# Side-chain changes in a minibinder against a halobacterial PIN domain protein

The target was a PIN domain-containing protein from Halobacteria.

Target sequence: MKILDTNLWVFGTLGTNDRAERLLAEIERGETISAINAYMVQEALNAFDRTPGLTMTERDELQTLFLTRLTRMTGLVEAPSSRDVTDSLLDERRANVRTQLLARVLTIQPKDVPILVLAFEHRDREPTLLTNDADFAAFSPADAELSEITLEHVE

Starting binder sequence: MREEYYFKLYELLKRLAKAKDEKELEEIDKELEPFSPRIIIEFVVEEEDNDDDDEEEEFFEKKKKK

Folding the sequences together gives this model.
């Protein structure tokens, strides 16, 4: 099982990272299994809104492409309903005291906690969590007694 | 989940929600030190599944009897 941080979902949709593109294609074809939650979907939608050099129409098209592709991914074992994806979700989730508790205990940023929690929820599948963020990639799941989770830095 | 840790973690969660300065956060960090990170993430995941509303609703139902 492979869980991608949000940036890899964004880069794979934009076509700006070869490995991210291949990962999304593998998940779509069911050659690997993955999961995505409502937090990550909203985070990706915000990333498309903030992509420089794009018109509003181009951002809407990327967001639609991303969401439509999720519905076709046979390898997704978890995906949110559209009702769970809301504009305030990132602020609510990052400010959540459970998120803050885990960020402190694990010494990671609050923004990365919901992605790690998703990997932990799927720990029976021994997930590899893939990230292009060097700071998040420095976190050692094994040092936190989370040996079911492997963290891999994607260039 | 280890029930013997549940009450302490829940109280630390409430204190974290009310913390206003770095001194309070340092005190919370010291009280968290005896807990393994794994126990804490297990607690958090179970708390998300069992929301406080379920606990409150259960107590209310049991006491509303007359």
């Amino acid at each position: 099982m492979k869980i991608l941080d949000t940036n890899l979902w964004v880069f794979g949709t934009l076509g700006t990272n070869d490995r991210a593109e291949r990962l999304l294609a593998e998940i779509e074809r069911g050659e690997t299994i993955s999961a995505i939650n409502a937090y990550m979907v909203q985070e990706a939608l915000n990333a498309f809104d903030r992509t420089p050099g794009l018109t509003m129409t181009e951002r809407d098209e990327l967001q639609t492409l991303f969401l439509t592709r999720l519905t076709r991914m046979t390898g997704l074992v978890e995906a949110p309903s559209s009702r769970d994806v809301t504009d305030s979700l990132l602020d609510e989730r990052r400010a959540n005291v459970r998120t803050q508790l885990l960020a402190r205990v694990l010494t990671i940023q609050p923004k990365d906690v919901p992605i790690l929690v998703l990997a932990f929820e799927h720990r029976d599948r021994e997930p590899t969590l893939l990230t292009n963020d060097a700071d998040f990639a420095a976190f050692s799941p094994a040092d936190a007694e989370l040996s079911e989770i492997t963290l891999e830095h994607v260039e | 989940m280890r029930e013997e840790y549940y009450f302490k973690l829940y109280e630390l969660l409430k204190r974290l929600a009310k913390a206003k300065d770095e001194k309070e956060l340092e005190e919370i960090d010291k009280e968290l030190e005896p807990f393994s990170p794994r126990i804490i993430i297990e607690f958090v995941v179970e708390e998300e599944d069992n929301d406080d509303d379920d606990e409150e609703e259960e107590f209310f139902e049991k006491k509303k009897k007359k």

All structures and effects on binding described here were computed, and none has been tested experimentally.

## The surface around target R98

The first trial made the mutation E47L in the binder's third helix, where the glutamate only grazed target R98. With this change, the binder was predicted to bind better. The leucine rested against R98, probably exploiting the nonpolar stem of the arginine side chain. E47L became the parent sequence.

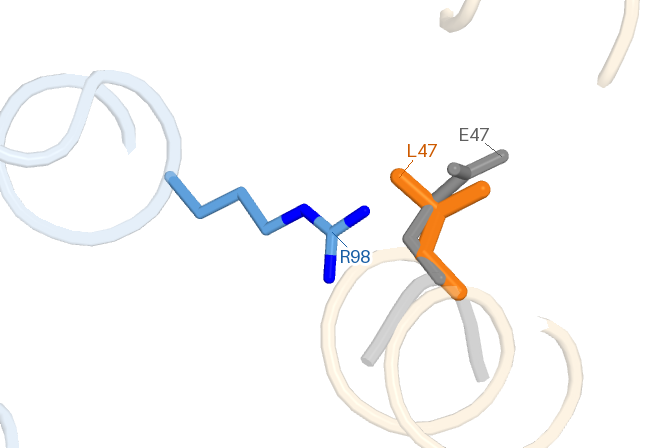
E47L beside target R98, with the old side chain in gray, the new one in orange and the target in blue. In every panel, a dashed line is a polar contact in that particular model; the text follows the consensus of the predictions, so the two can differ.

Trial 2 introduced L13Y in the first helix, replacing a leucine that lay against target V97, R98 and L101. Predicted binding went down. The tyrosine retained V97 and R98 but lost L101, suggesting that the ring fitted poorly among its existing neighbours. The mutation was discarded.

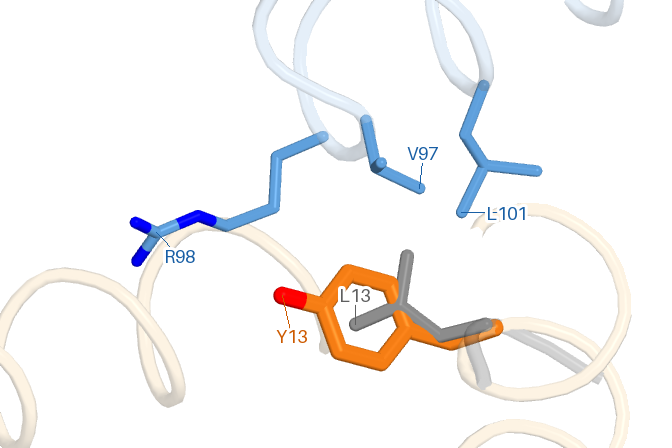
L13Y with target V97, R98 and L101.

## The charged contacts at target R104 and E148

Trial 3 tested D29G+R38V. Binder D29, in the second helix, formed a salt bridge with target R104. Binder R38, in the third, formed one with target E148, lay along E145 and L146, and hydrogen-bonded to the E145 backbone, although it sat near the like-charged R123. In the model, this variant performed far worse than the parent sequence and was dropped. No reliable pose emerged. Losing both salt bridges may have been responsible, as may placing a flexible glycine in a helix.

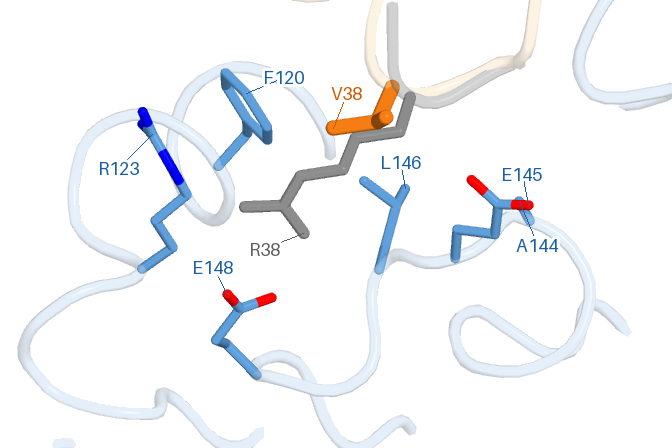
R38V with target F120, R123, A144, E145, L146 and E148.

Trial 4 changed the same aspartate alone, through D29V, removing its charge pairing with target R104. The binder was then expected to bind far less well, and the parent sequence was retained. Valine still touched R104, and binder E22 took up a salt bridge to it, but the pose shifted and binder L13 lost target V97, R98 and L101. The aspartate therefore seemed to help position the whole binder.

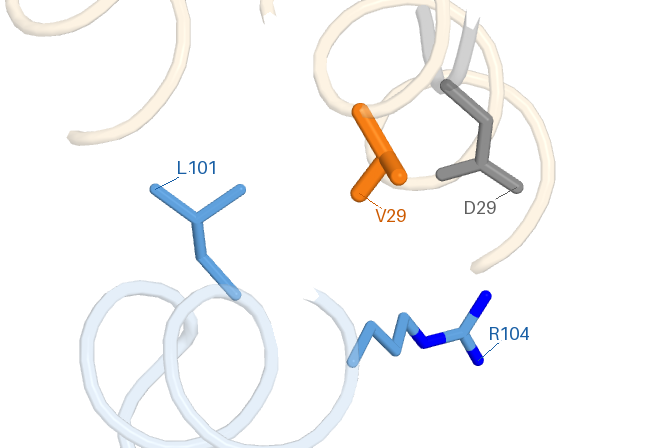
D29V with target L101 and R104.

## The face from target V97 to V105

In trial 5, L47A+E61D shortened the leucine lying on target R98 and altered a binder loop residue with no stable target contact. Computed binding fell sharply, so neither mutation was kept. The alanine scarcely reached R98, and the pose moved. Lost packing at position 47 was the more plausible cause, although the mutations were not separated.

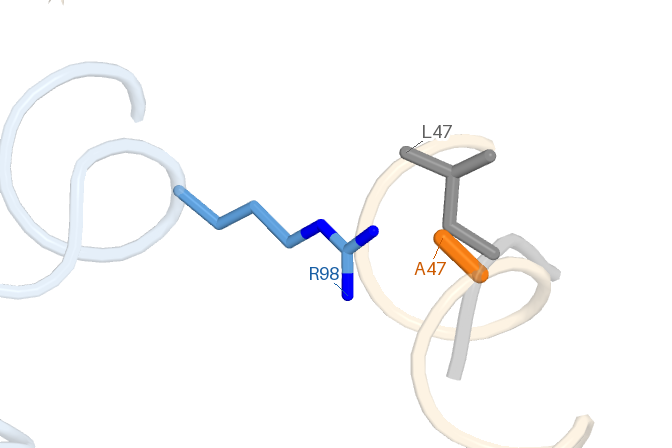
L47A beside target R98.

Trial 6 combined L13Y+L16F in the first helix. Binder L13 touched target V97, R98 and L101, while L16 touched V97, L101 and R104. The variant was predicted to outperform the parent sequence and replaced it. Y13 packed against V97 and R98 and hydrogen-bonded to R98, while F16 covered V97, Q100 and L101. Binder E22 also gained a salt bridge to target R104, although binder L32 and I40 lost target L101. Since L13Y alone had been unfavorable, the gain depended on L16F, whose broad ring may have compensated for the tyrosine's lack of contact with L101.

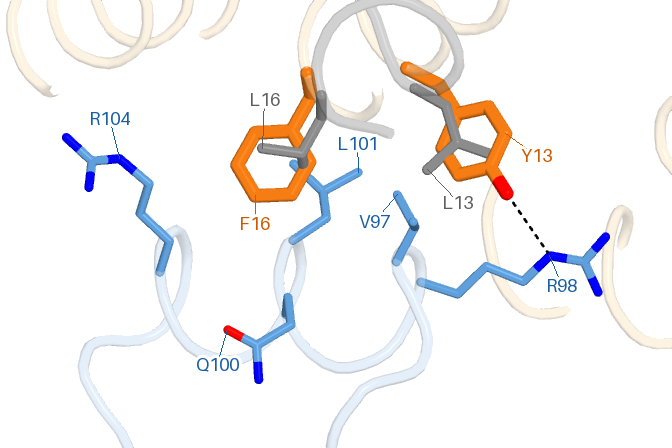
L13Y+L16F with target V97, R98, Q100, L101 and R104.

Trial 7, F16A+I40V, trimmed that ring from target V97, Q100 and L101, along with a third-helix isoleucine touching target V105. The resulting binder was predicted to bind far worse and was rejected. A16 made only marginal contact with V97. V40 reached L101, L102 and V105, but the pose shifted and binder I41 lost target L106 and L146. The smaller side chains probably left gaps that repositioning could not adequately fill.

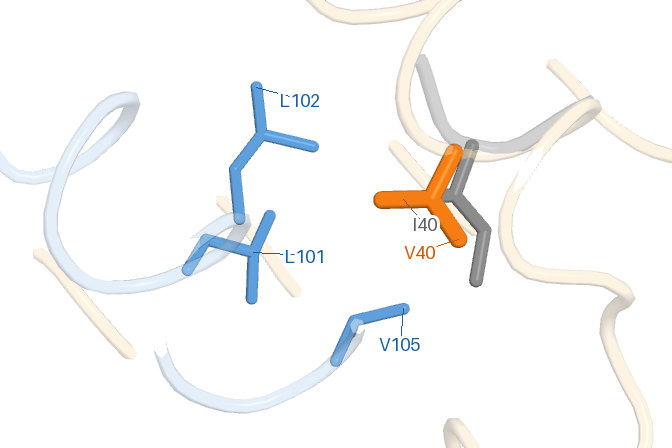
I40V with target L101, L102 and V105.

## The flanks at target R104, F120 and R93

Trial 8 introduced L25W+E42W, replacing a second-helix leucine on target R104 and a third-helix glutamate on target F120. Modelled binding declined, and the pair was set aside. Each tryptophan touched the same residue as its predecessor, so the added bulk found no new partner. The contacts did not explain the decline itself.

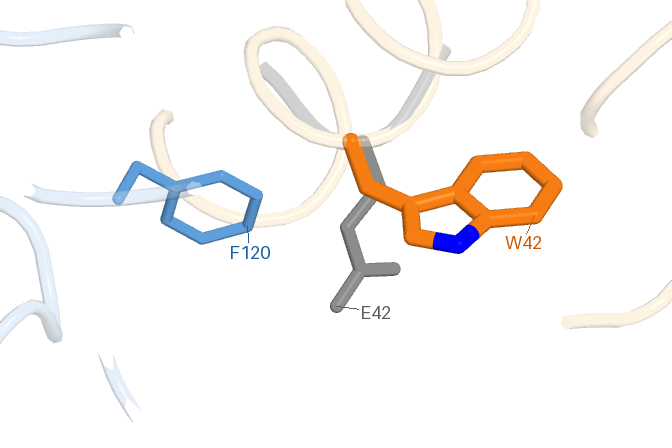
E42W beside target F120.

Trial 9 tested A17L+E48K. Binder A17, in the first helix, touched target V97. Binder E48, in the third, formed a salt bridge with target R93 and lay against R98, near the like-charged E121. This variant was computed to perform worse than the parent sequence, which remained in place. L17 still touched only V97, while K48 had no lasting target contact. The lysine may have given up the glutamate's interactions without replacing them, though crowding by L17 could not be excluded.

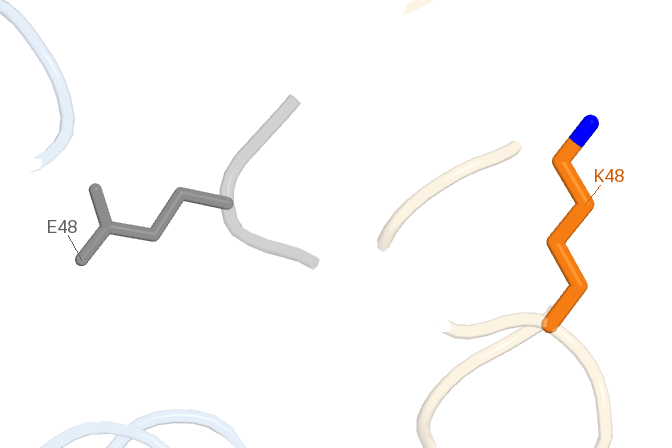
E48K with the old binder laid onto the new pose and no target residue close enough to draw.

Trial 10, F16R+R38N, replaced the ring on target V97, Q100 and L101 and the arginine spanning target F120, E145, L146 and E148. With these mutations, the binder was expected to bind far worse, and both were discarded. R16 kept only L101 and brought positive charge close to target R104. N38 retained E145 but lost the salt bridge and backbone hydrogen bond. A new hydrogen bond from binder S36 to target E145 apparently could not offset these losses.

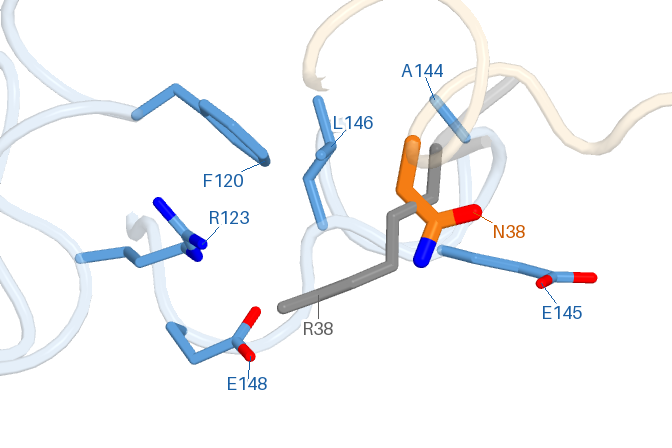
R38N with target F120, R123, A144, E145, L146 and E148.

## The third helix and the patch around target F120

In trial 11, L47N+E48R changed the adjacent binder residues lying on target R98, the second of which also paired with target R93. Predicted binding dropped, leaving the parent sequence unchanged. R48 formed a salt bridge with target E121 instead and made a backbone hydrogen bond with R98, but N47 hardly touched R98, and binder R38 lost target F120. Diminished packing may have outweighed the new polar contacts.

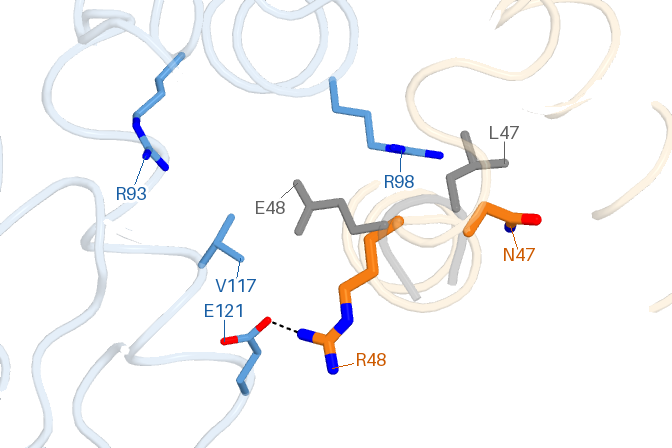
L47N+E48R with target R93, R98, V117 and E121.

Trial 12 made F16I+I41F, altering the ring over target V97, Q100 and L101 and an isoleucine set against target L106, F120 and L146. The variant fared far worse than the parent sequence in the prediction and was not retained. It had no dependable pose, so new contacts could not be assigned. A rigid ring might have been hard to accommodate at 41, or isoleucine might have covered too little surface at 16.

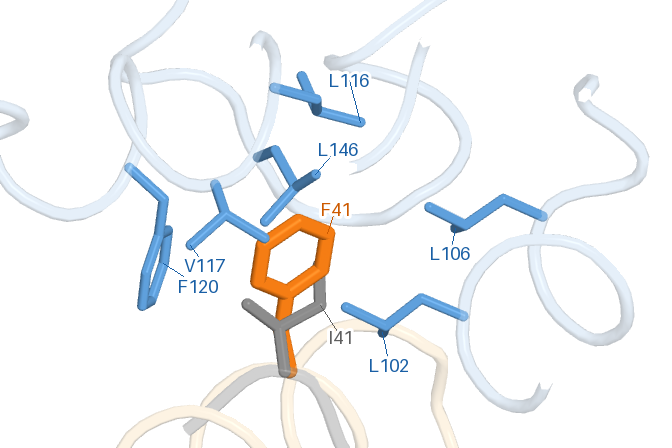
I41F with target L102, L106, L116, V117, F120 and L146.

Trial 13 tested P37R+I40T near the start of the third helix, where binder P37 touched target V105 and A144 and binder I40 touched V105. The binder was predicted to bind far more weakly, and the pair was rejected. Again, no trustworthy pose was obtained. A long charged residue and a small polar one plausibly both suited this nonpolar surface poorly.

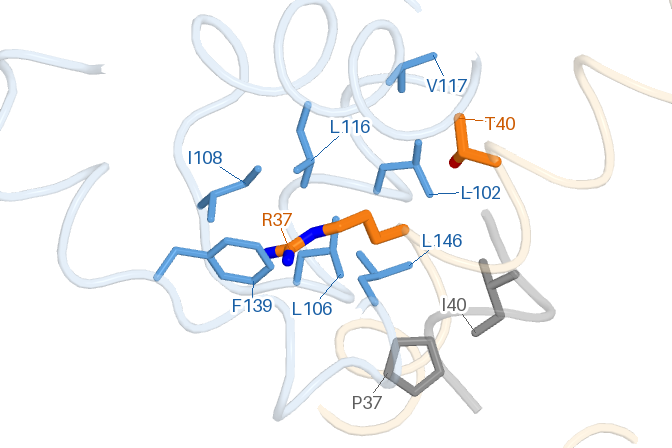
P37R+I40T laid onto the earlier design's pose, with target L102, L106, I108, L116, V117, F139 and L146.

Trial 14 introduced I41M+E48N, replacing the isoleucine on target L106, F120 and L146 and the glutamate that contacted target R93 and R98 near E121. Computed binding rose, and the variant became the parent sequence. M41 gave up L106 but reached L102, L116 and V117 while keeping F120 and L146. N48 hydrogen-bonded to R98, and binder I40 and V45 gained target L101 and E121, respectively. The flexible methionine probably filled the hydrophobic patch more fully, while asparagine removed repulsion from E121 at the cost of the R93 salt bridge. Their separate contributions were unresolved.

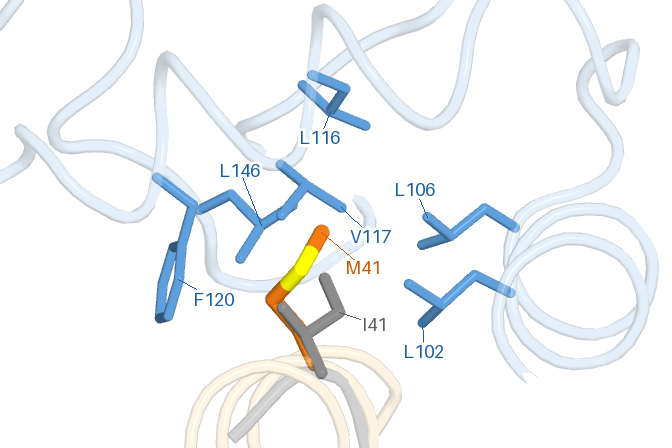
I41M with target L102, L106, L116, V117, F120 and L146.

## The periphery and the central helical contacts

Trial 15 made Y5Q at a first-helix position with no persistent target contact. The variant was predicted to perform on par with the parent sequence and was not adopted. Glutamine likewise stayed clear of the target, consistent with a position outside the interface.

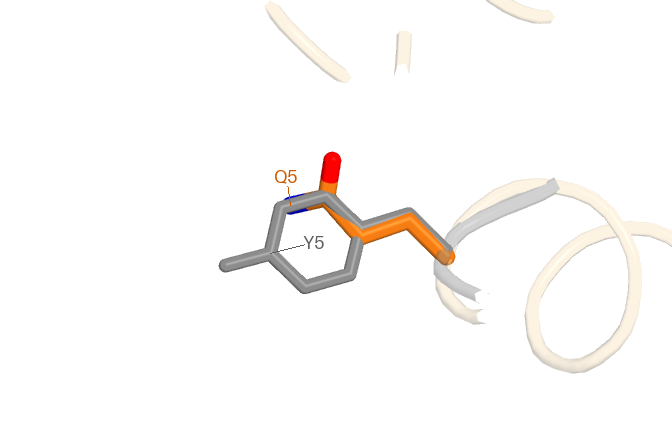
Y5Q, with no target residue close enough to draw.

Trial 16 combined I40A+V45L. Binder I40 lay on target L101 and V105, and binder V45 on target F120 and E121. This binder was expected to bind far less well and was discarded. L45 kept the valine's partners, but A40 lost L101. Binder L32 gained L101 and V105, and binder E56 paired with target R98, while the Y13 hydrogen bond to R98 and the E22 salt bridge to target R104 disappeared. A gap at position 40 may have unsettled the surrounding interface.

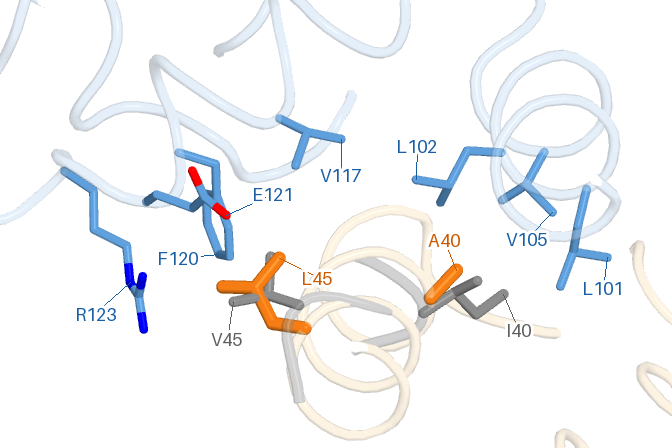
I40A+V45L with target L101, L102, V105, V117, F120, E121 and R123.

Trial 17, F16H+L47D, replaced the phenylalanine on target V97, Q100, L101 and now R104, and the leucine that lay on target R98 and made a backbone hydrogen bond with it. Modelled binding fell steeply, and neither mutation was kept. H16 retained only Q100 and L101, while D47 exchanged the leucine's contacts for a salt bridge with R98. As with the original glutamate at 47, opposite charge seemed a poor substitute for packing, though the more polar ring at 16 may also have contributed.

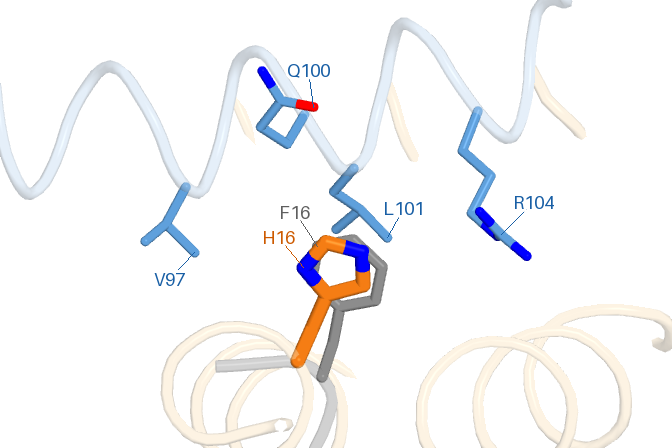
F16H with target V97, Q100, L101 and R104.

Trial 18 tested E33K+V45L, changing a second-helix residue with no steady target contact and the valine on target F120 and E121. The variant's predicted performance roughly matched that of the parent sequence, which was retained. K33 remained off the interface and L45 kept the same partners, although binder M41 lost target L146. This tolerance of V45L pointed to I40A as the main liability in trial 16.

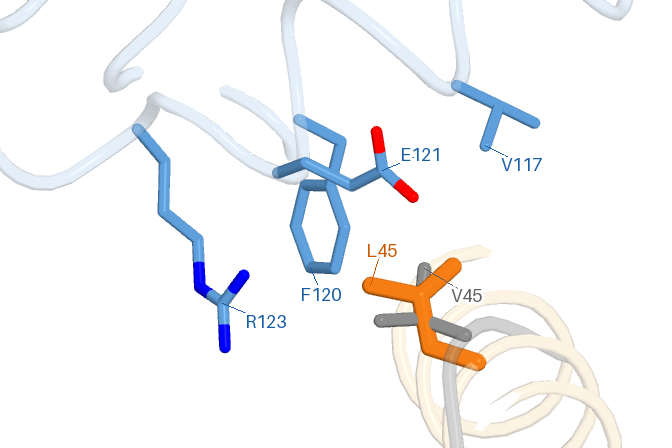
V45L with target V117, F120, E121 and R123.

Trial 19 introduced F16L+R38Q. Binder F16 covered target V97, Q100, L101 and R104, while binder R38 packed on target F120, E145 and L146, hydrogen-bonded to the A144 and E145 backbone and paired with E148. The binder was predicted to bind worse, and the mutations were dropped. L16 kept only V97 and L101, and Q38 preserved the packing but none of the polar bonds. The pose shifted, and binder E22 lost its salt bridge to target R104. Both reduced coverage and lost polar anchoring probably mattered.

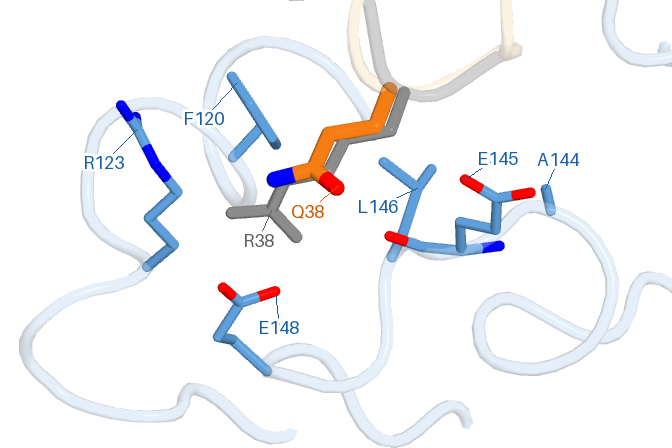
R38Q with target F120, R123, A144, E145, L146 and E148.

## What the target favored

The best design came from trial 14 and carried L13Y+L16F+I41M+E47L+E48N. It was predicted to bind far better than the starting binder, with a confidently modelled interface.

Final binder sequence: MREEYYFKLYELYKRFAKAKDEKELEEIDKELEPFSPRIIMEFVVELNDNDDDDEEEEFFEKKKKK

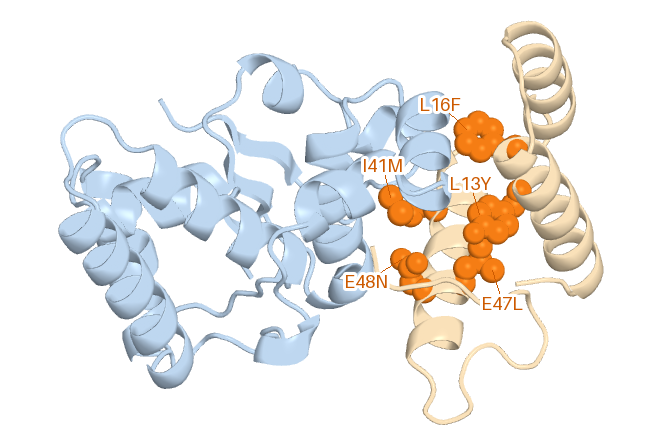
The final complex, with the target in pale blue, the binder in pale orange and side chains that differ from the start as orange spheres.

The predictions favored nonpolar packing bordered by specific polar contacts. At binder position 16, phenylalanine suited the surface around target V97 and L101, and tyrosine at 13 was carried forward only in its company. Binder P37 and I40 covered target V105, while flexible methionine at 41 reached the patch formed by target L102, L116, V117, F120 and L146. Target R98 favored leucine at binder position 47 and accepted a neutral hydrogen-bonding asparagine at 48, introduced together with M41. Aspartate at binder position 29, paired with target R104, and arginine at 38, paired with target E148, appeared to anchor the edges.

The predictions disfavored variants with small or polar residues at binder positions 16, 40 and 47, or without the charges at 29 and 38, although most of that evidence came from paired mutations. Added bulk at 17, 25, 42 and 45 brought no computed benefit in the combinations tried, nor did changes at the noncontacting positions 5 and 33. New salt bridges did not rescue variants that had given up nonpolar packing.